Student: The starting design is a nanobody against 2-dehydro-3-deoxy-D-gluconate 5-dehydrogenase from Alphaproteobacteria.

The target sequence is: MTYPAFDLTGKTALVTGGNSGIGLGMAEALARADADICIWGTNEQKNSLASEKLTRHGIKVLALQCDVAVETAVEDAFAKTLDALGQVDAWFCQCRCRRVGQVLR

The nanobody sequence is: QVQLQESGGGLVQAGGSLRLSCAVSGITISDAAMYWYRQAPGKQRELVAIIYRRGHLEYADSAKGRFTISRDNTKNTVYLQMDNLKPEDTAVYYCNARINREDYWGQGTQVTVSS

Here is the predicted structure of the unmutated complex.
């Protein structure tokens, strides 16, 4: 049985630290629900591998290098995310940057 | 009505070059993020290059140093210059525009690189 709230078609989610571990697991869950995904991570090789995994779900994937501890890098990465994907419906952050858990509709 | 039409594909020997074009109507390309994707038989569609609305460029690792995305706003056309082509570059190449949460796709152009 599929939960209706897990259909995220037409939504875009940003996952910081989404290139490995819990972040990638979260990004994959969102991708299985048909959300488009942007991940930010500091390691380009992990970003590339994560992007390949997420793309298997048939959604649009963007992976950006970003150190979230650096304010100007965050501003630049967010501008690129909006420029490329048009919107962010939810932002998931595993670190100290801001509160997470906004519900995607 | 938004339309994207790719052209410039064909058969080329390894080491050769091709220039793909994507003629766009119905939108102004500087208002959209413009993408090139490719898909080889039996494989997932993969990103090749992006030109952001503000003009920044990004490339997949497989394209860096060999491919160049560009646009000509006066012709409303996006280009992909492909140099030093390899057999693994063989694929259908698709142009894509993302604007206001909408994706528009061309029908694709075949690129075949022989060894």
């Amino acid at each position: 049985m599929t939960y209706p709230a897990f259909d995220l078609t037409g939504k875009t989610a940003l996952v910081t630290g989404g290139n490995s571990g819990i972040g990638l697991g979260m990004a994959e869950a969102l991708a299985r629900a048909d959300a488009d995904i942007c991940i930010w991570g500091t390691n380009e090789q992990k970003n590339s591998l994560a992007s390949e995994k997420l793309t298997r779900h048939g959604i649009k994937v963007l992976a950006l290098q970003c150190d979230v501890a650096v304010e100007t890098a965050v501003e630049d990465a967010f501008a690129k995310t909006l420029d490329a994907l048009g919107q962010v419906d939810a932002w998931f952050c595993q670190c100290r940057c801001r509160r997470v858990g906004q519900v995607l509709r | 009505q938004v339309q994207l039409q790719e052209s410039g594909g064909g058969l080329v020997q390894a080491g050769g070059s091709l220039r793909l074009s994507c003629a766009v109507s119905g939108i102004t390309i500087s208002d959209a993020a413009m993408y090139w994707y490719r898909q080889a038989p039996g494989k997932q569609r993969e990103l090749v290059a992006i030109i952001y609305r503000r003009g920044h460029l990004e490339y997949a690792d497989s394209a860096k140093g060999r491919f160049t995305i560009s646009r000509d706003n006066t012709k409303n056309t996006v280009y992909l210059q492909m140099d030093n082509l390899k057999p693994e570059d063989t694929a259908v190449y698709y142009c894509n525009a993302r604007i206001n949460r909408e994706d528009y796709w061309g029908q694709g152009t075949q690129v075949t690189v022989s060894s």

Numbering simply runs along each chain. How does the nanobody sit?

Tutor: Every structure and outcome here is computed, with no affinity measured. The nanobody covers the target's K80 to L85 helix and neighbouring strands and loops. From CDR1, A33 and Y35 meet target A84. From CDR2, Y52, R53, R54 and E58 gather around target K80 and D83. CDR3 reaches target D36, K60, L85 and D89, while framework Y37 and Q44 touch target K60 and R56, respectively. This is our first reference, the best design so far, to which changes are made.

Student: Take R98Y with D103I, both in CDR3. R98 forms a salt bridge with target D36, lies against K60 and L85, and hydrogen-bonds to L85's backbone. D103 pairs with target K60 but sits near the like-charged D36.

Tutor: The design ranks worse, and no reliable binding arrangement emerges. Both replacements are uncharged, so losing the salt bridges may outweigh any relief of repulsion.

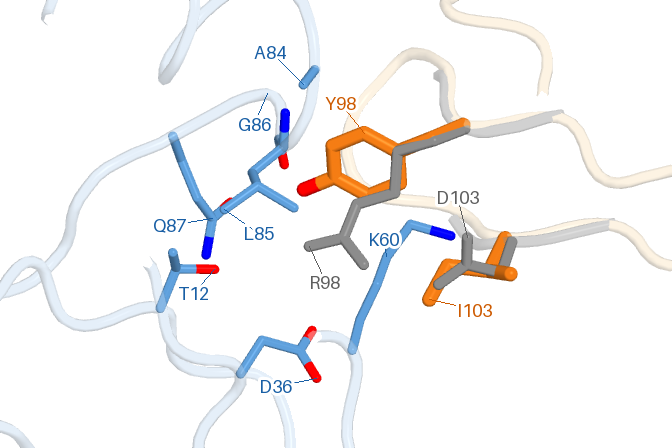
R98Y and D103I overlaid on the reference pose near target D36, K60 and L85, with old side chains gray, new ones orange and target residues blue. In every panel, a dashed line is a polar contact in that particular model; the text counts only contacts that most of the models share.

Student: What about R98Y with I29V? I29, in CDR1, has no steady contact with the target.

Tutor: This scores below the reference, with its placement uncertain. Since I29V only trims a residue outside the interface, suspicion falls on R98Y, which cannot supply a positive charge to target D36.

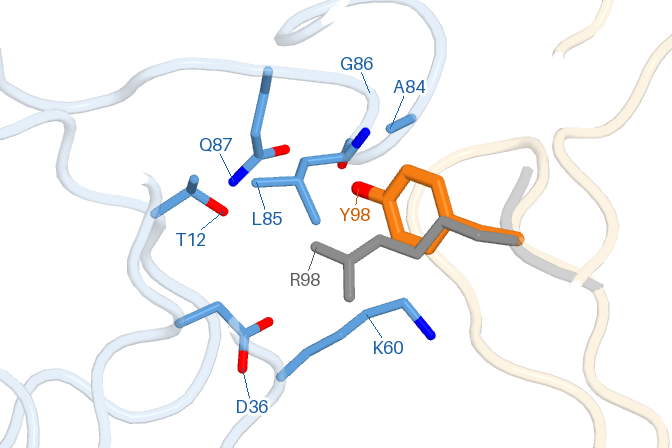
R98Y overlaid on the reference pose beside target D36, K60 and L85.

Student: And R98Y with I99R? I99 makes no lasting contact either, and this puts an arginine one step further along CDR3.

Tutor: It underperforms in silico and finds no dependable pose. A neighbouring arginine apparently cannot stand in for R98, perhaps because it points elsewhere.

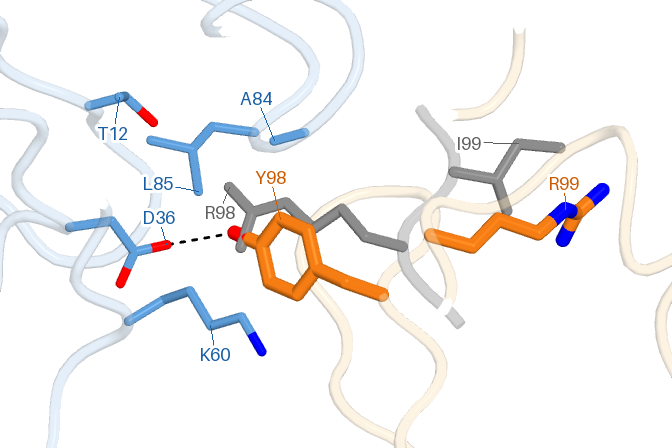
R98Y and I99R near target D36, K60 and L85.

Student: Consider Y35M with R101E. Y35 rests against target K60 and hydrogen-bonds to A84's backbone. R101, in CDR3, pairs with target D89 and hydrogen-bonds to Q87 and G10's backbone, close to the positive K11.

Tutor: The pair is predicted to impair binding, and the docking is unresolved. Glutamate could repel target D89, though the methionine's share cannot be separated out.

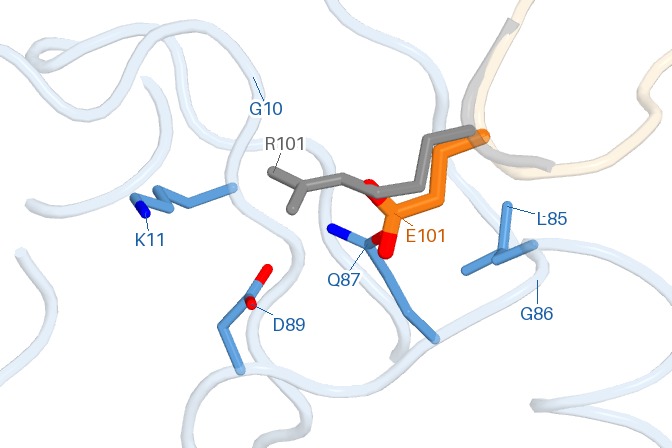
R101E overlaid on the reference pose among target G10, K11, Q87 and D89.

Student: How about Y52I with E58S in CDR2? Y52 lies across target K80, D83 and A84, and E58 forms a salt bridge with K80.

Tutor: It ranks about level, so the reference stays. I52 covers the same residues, while S58 makes no steady contact. Binder H56 now leans on target K80 and R54 on D83, though R53 loses a backbone hydrogen bond. The ring and the salt bridge both look replaceable, perhaps because neighbours compensate.

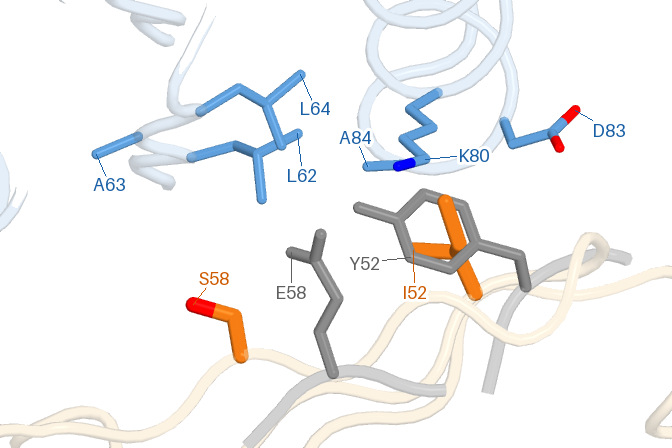
Y52I and E58S beside target K80, D83 and A84.

Student: Then Y52F with D103E? That removes the hydroxyl from the ring on the target helix and lengthens the acid paired with target K60.

Tutor: The design scores below the reference, without a trustworthy pose. Position 52 has just tolerated losing its ring, so the longer acid, possibly crowding target D36, is the likelier cause.

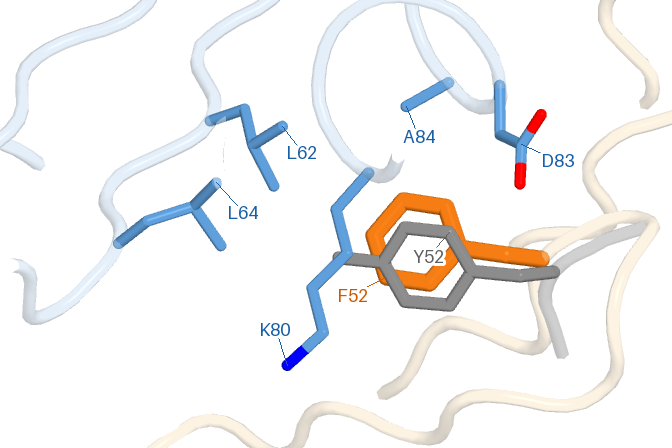
Y52F near target K80, D83 and A84.

Student: What happens with R53K and R101F? R53 presses against target D83, with a salt bridge and a backbone hydrogen bond. R101 is the partner of target D89.

Tutor: It ranks worse, and its position on the target is unclear. Lysine preserves the charge at 53, whereas phenylalanine brings a nonpolar ring to a polar patch, which may be the greater cost.

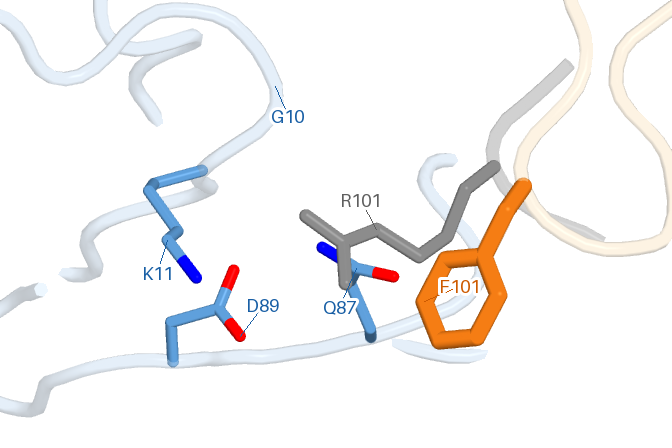
R101F overlaid on the reference pose near target G10, K11, Q87 and D89.

Student: And Y35L with Y52R? These replace the tyrosine touching target K60 and A84, and the one spanning K80, D83 and A84.

Tutor: Together they underperform in silico, giving no credible arrangement. Arginine might be repelled by target K80, or branched leucine might fit poorly, but the contacts cannot say which.

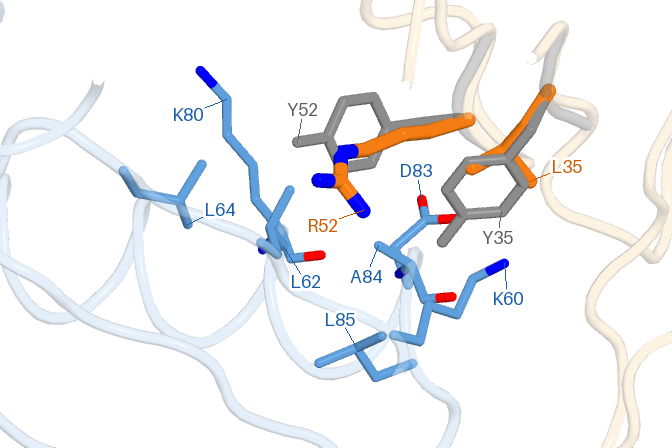
Y52R and Y35L overlaid on the reference pose near target K60, K80, D83 and A84.

Student: What of Y35F with R101K? One drops the hydroxyl from the ring by target K60 and A84, and the other shortens the base reaching G10, Q87 and D89.

Tutor: This ranks far better and becomes the reference. F35 nestles against target K60 and A84 without the hydrogen bond. K101 keeps target G10 and D89 but lets go of Q87. Elsewhere, binder A33 shifts to target D83, R54 pairs with D76 and H56 meets K80, while Y37 loses its hydrogen bond to K60 and Y52 leaves A84. The interface may settle more comfortably, though neither change earns the credit alone.

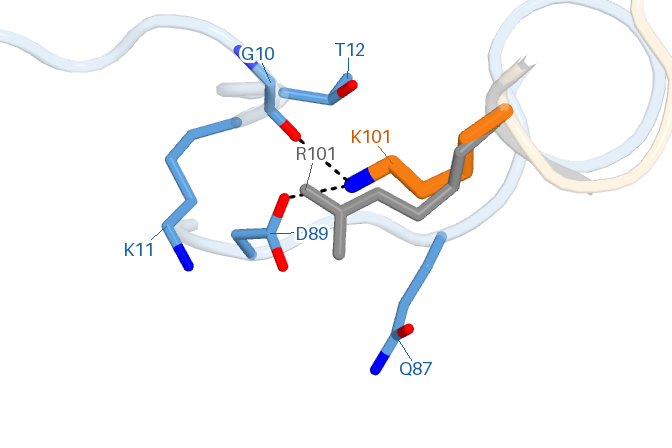
R101K near target G10, K11, Q87 and D89.

Student: From that reference, what about Y52W with R53S? Y52 now touches target K80 and D83, and R53 still pairs with D83.

Tutor: It scores far below the reference, with no settled pose. Serine gives up both the charge and the reach suited to target D83, and tryptophan may be too bulky.

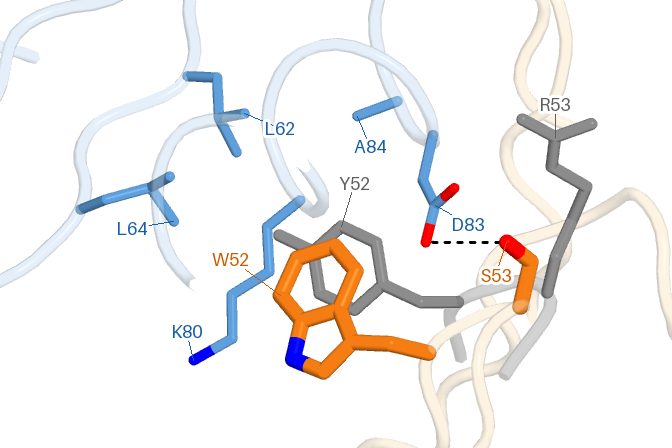
Y52W and R53S beside target K80, D83 and A84.

Student: And F35E with R53N? F35 sits against target K60 and A84, and R53 against D83.

Tutor: These are predicted to impair binding greatly, leaving the placement in doubt. Glutamate could in principle pair with target K60, but burying a charge against A84 is probably costly. Asparagine also forfeits the salt bridge with D83.

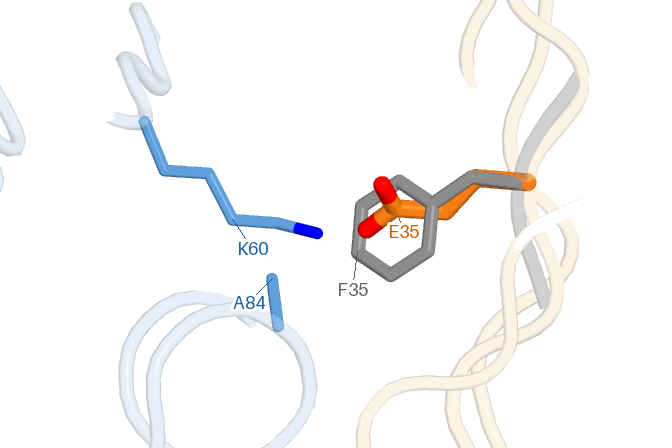
F35E overlaid on the reference pose by target K60 and A84.

Student: Take N96S with R98I in CDR3. N96 hydrogen-bonds to target K60, and R98 still links D36 and L85, despite the like charge of K60 nearby.

Tutor: The design ranks far worse and yields no reliable complex. Serine may fall short of target K60, and isoleucine can offer neither a salt bridge nor a side-chain hydrogen bond.

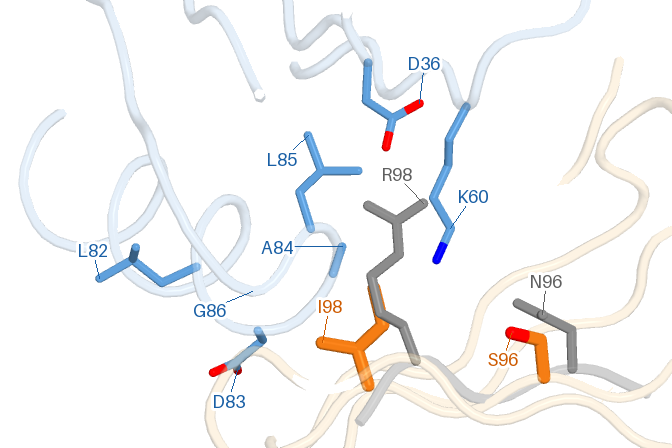
R98I and N96S near target D36, K60 and L85.

Student: Suppose R98I comes with K101L instead, replacing the residue that contacts target G10 and D89?

Tutor: That also underperforms by a wide margin in silico, with the docking undetermined. CDR3 loses its positive partners for both target D36 and D89, and nonpolar bulk seems a poor substitute.

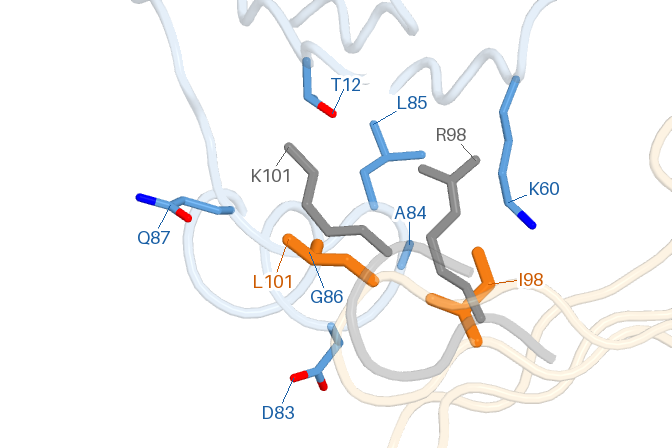
R98I and K101L overlaid on the reference pose near target K60, L85 and Q87.

Student: How about R53K with E58Q? R53 pairs with target D83, while E58 now only grazes target L64 and K80.

Tutor: The pair is predicted to improve binding and is carried forward as the reference. Q58 hydrogen-bonds to the backbone of target A63. K53 stays against D83 without a steady salt bridge, and Y52 slips off D83. An amide can donate a hydrogen bond as well as accept one, which may suit this strand better than an underused acid, although neither change is isolated.

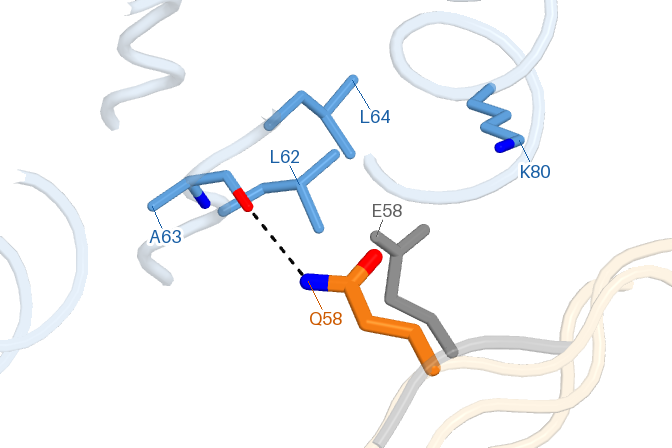
E58Q beside target L62, A63, L64 and K80.

Student: Then Y52F with K53R? Y52 rests on target K80, and K53 on D83.

Tutor: It scores about the same, so the reference stands. F52 touches target K80 and D83, and R53 adds a backbone hydrogen bond to D83. The hydroxyl appears dispensable and either base seems to serve, consistent with our earlier suspicion of D103E and R101F.

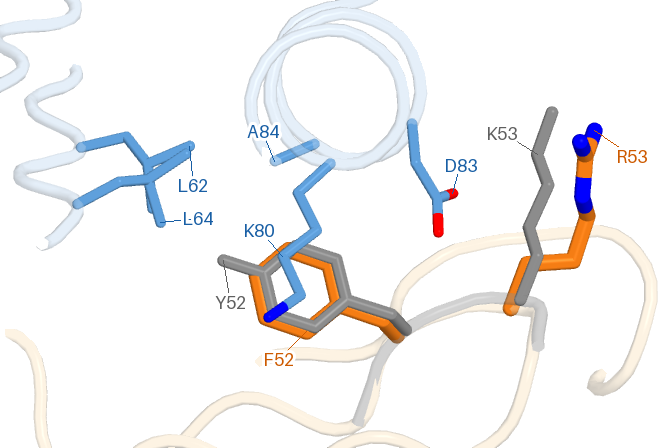
Y52F and K53R against target K80, D83 and A84.

Student: What about F35M with R54K? F35 contacts target K60 and A84, and R54 has a salt bridge with target D76.

Tutor: This outperforms the reference in silico and replaces it. M35 touches only target A84, and K54 has no steady partner. Framework Y37 and W105 now close against target K60, and Q44 reaches G58. Flexible methionine may let the framework approach, though R54K could contribute. It also suggests R101E was the problem when methionine appeared here before.

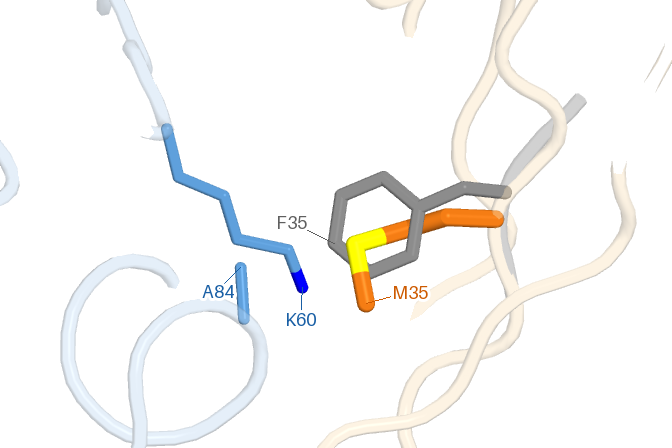
F35M beside target K60 and A84.

Student: And A33Y with R98F? A33 sits against target D83, and R98 retains its contacts with D36, K60 and L85.

Tutor: It scores far below the reference, and no convincing pose forms. Tyrosine may crowd the target helix, while phenylalanine removes R98's charge and hydrogen bonding.

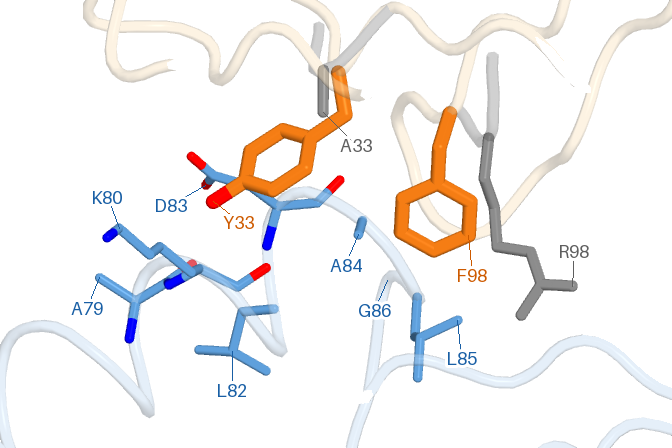
R98F and A33Y overlaid on the reference pose near target D83, A84 and L85.

Student: Which design comes out best overall?

Tutor: The one carrying Y35M, R53K, R54K, E58Q and R101K relative to the start. It ranks far better than the starting design, with a confidently predicted interface.

Its sequence is: QVQLQESGGGLVQAGGSLRLSCAVSGITISDAAMMWYRQAPGKQRELVAIIYKKGHLQYADSAKGRFTISRDNTKNTVYLQMDNLKPEDTAVYYCNARINKEDYWGQGTQVTVSS

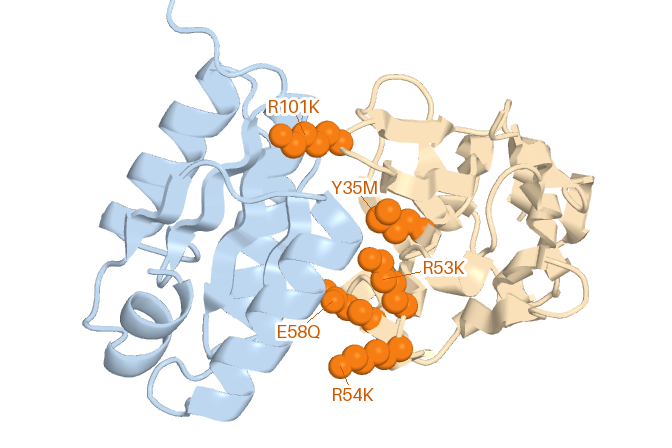
The final complex, with the target pale blue, the binder pale orange and side chains that differ from the start as orange spheres.

Student: So what does this target want from a binder?

Tutor: The predictions favor R98 reaching target D36 and L85's backbone, with binder N96, D103, Y37 and W105 surrounding target K60. Every design replacing R98 or D103 ranks worse, though always alongside another change. They also favor a positive residue at 101, although in the final model K101 rests against target Q87 rather than pairing with D89.

Along the target helix, they favor methionine or phenylalanine at binder 35 against A84, tyrosine, phenylalanine or isoleucine at 52 against K80 and D83, and lysine or arginine at 53. K53 forms a salt bridge with D83 in the final model. Glutamine suits 58, by target A63's backbone, while the salt bridges from 54 and 58 seem expendable.

Since all changes come in pairs, the cautions are inferences: avoid uncharged replacements at 53, 98 and 101, acids at 35 and 101, lengthening or neutralizing D103, and extra bulk at 33 or 52.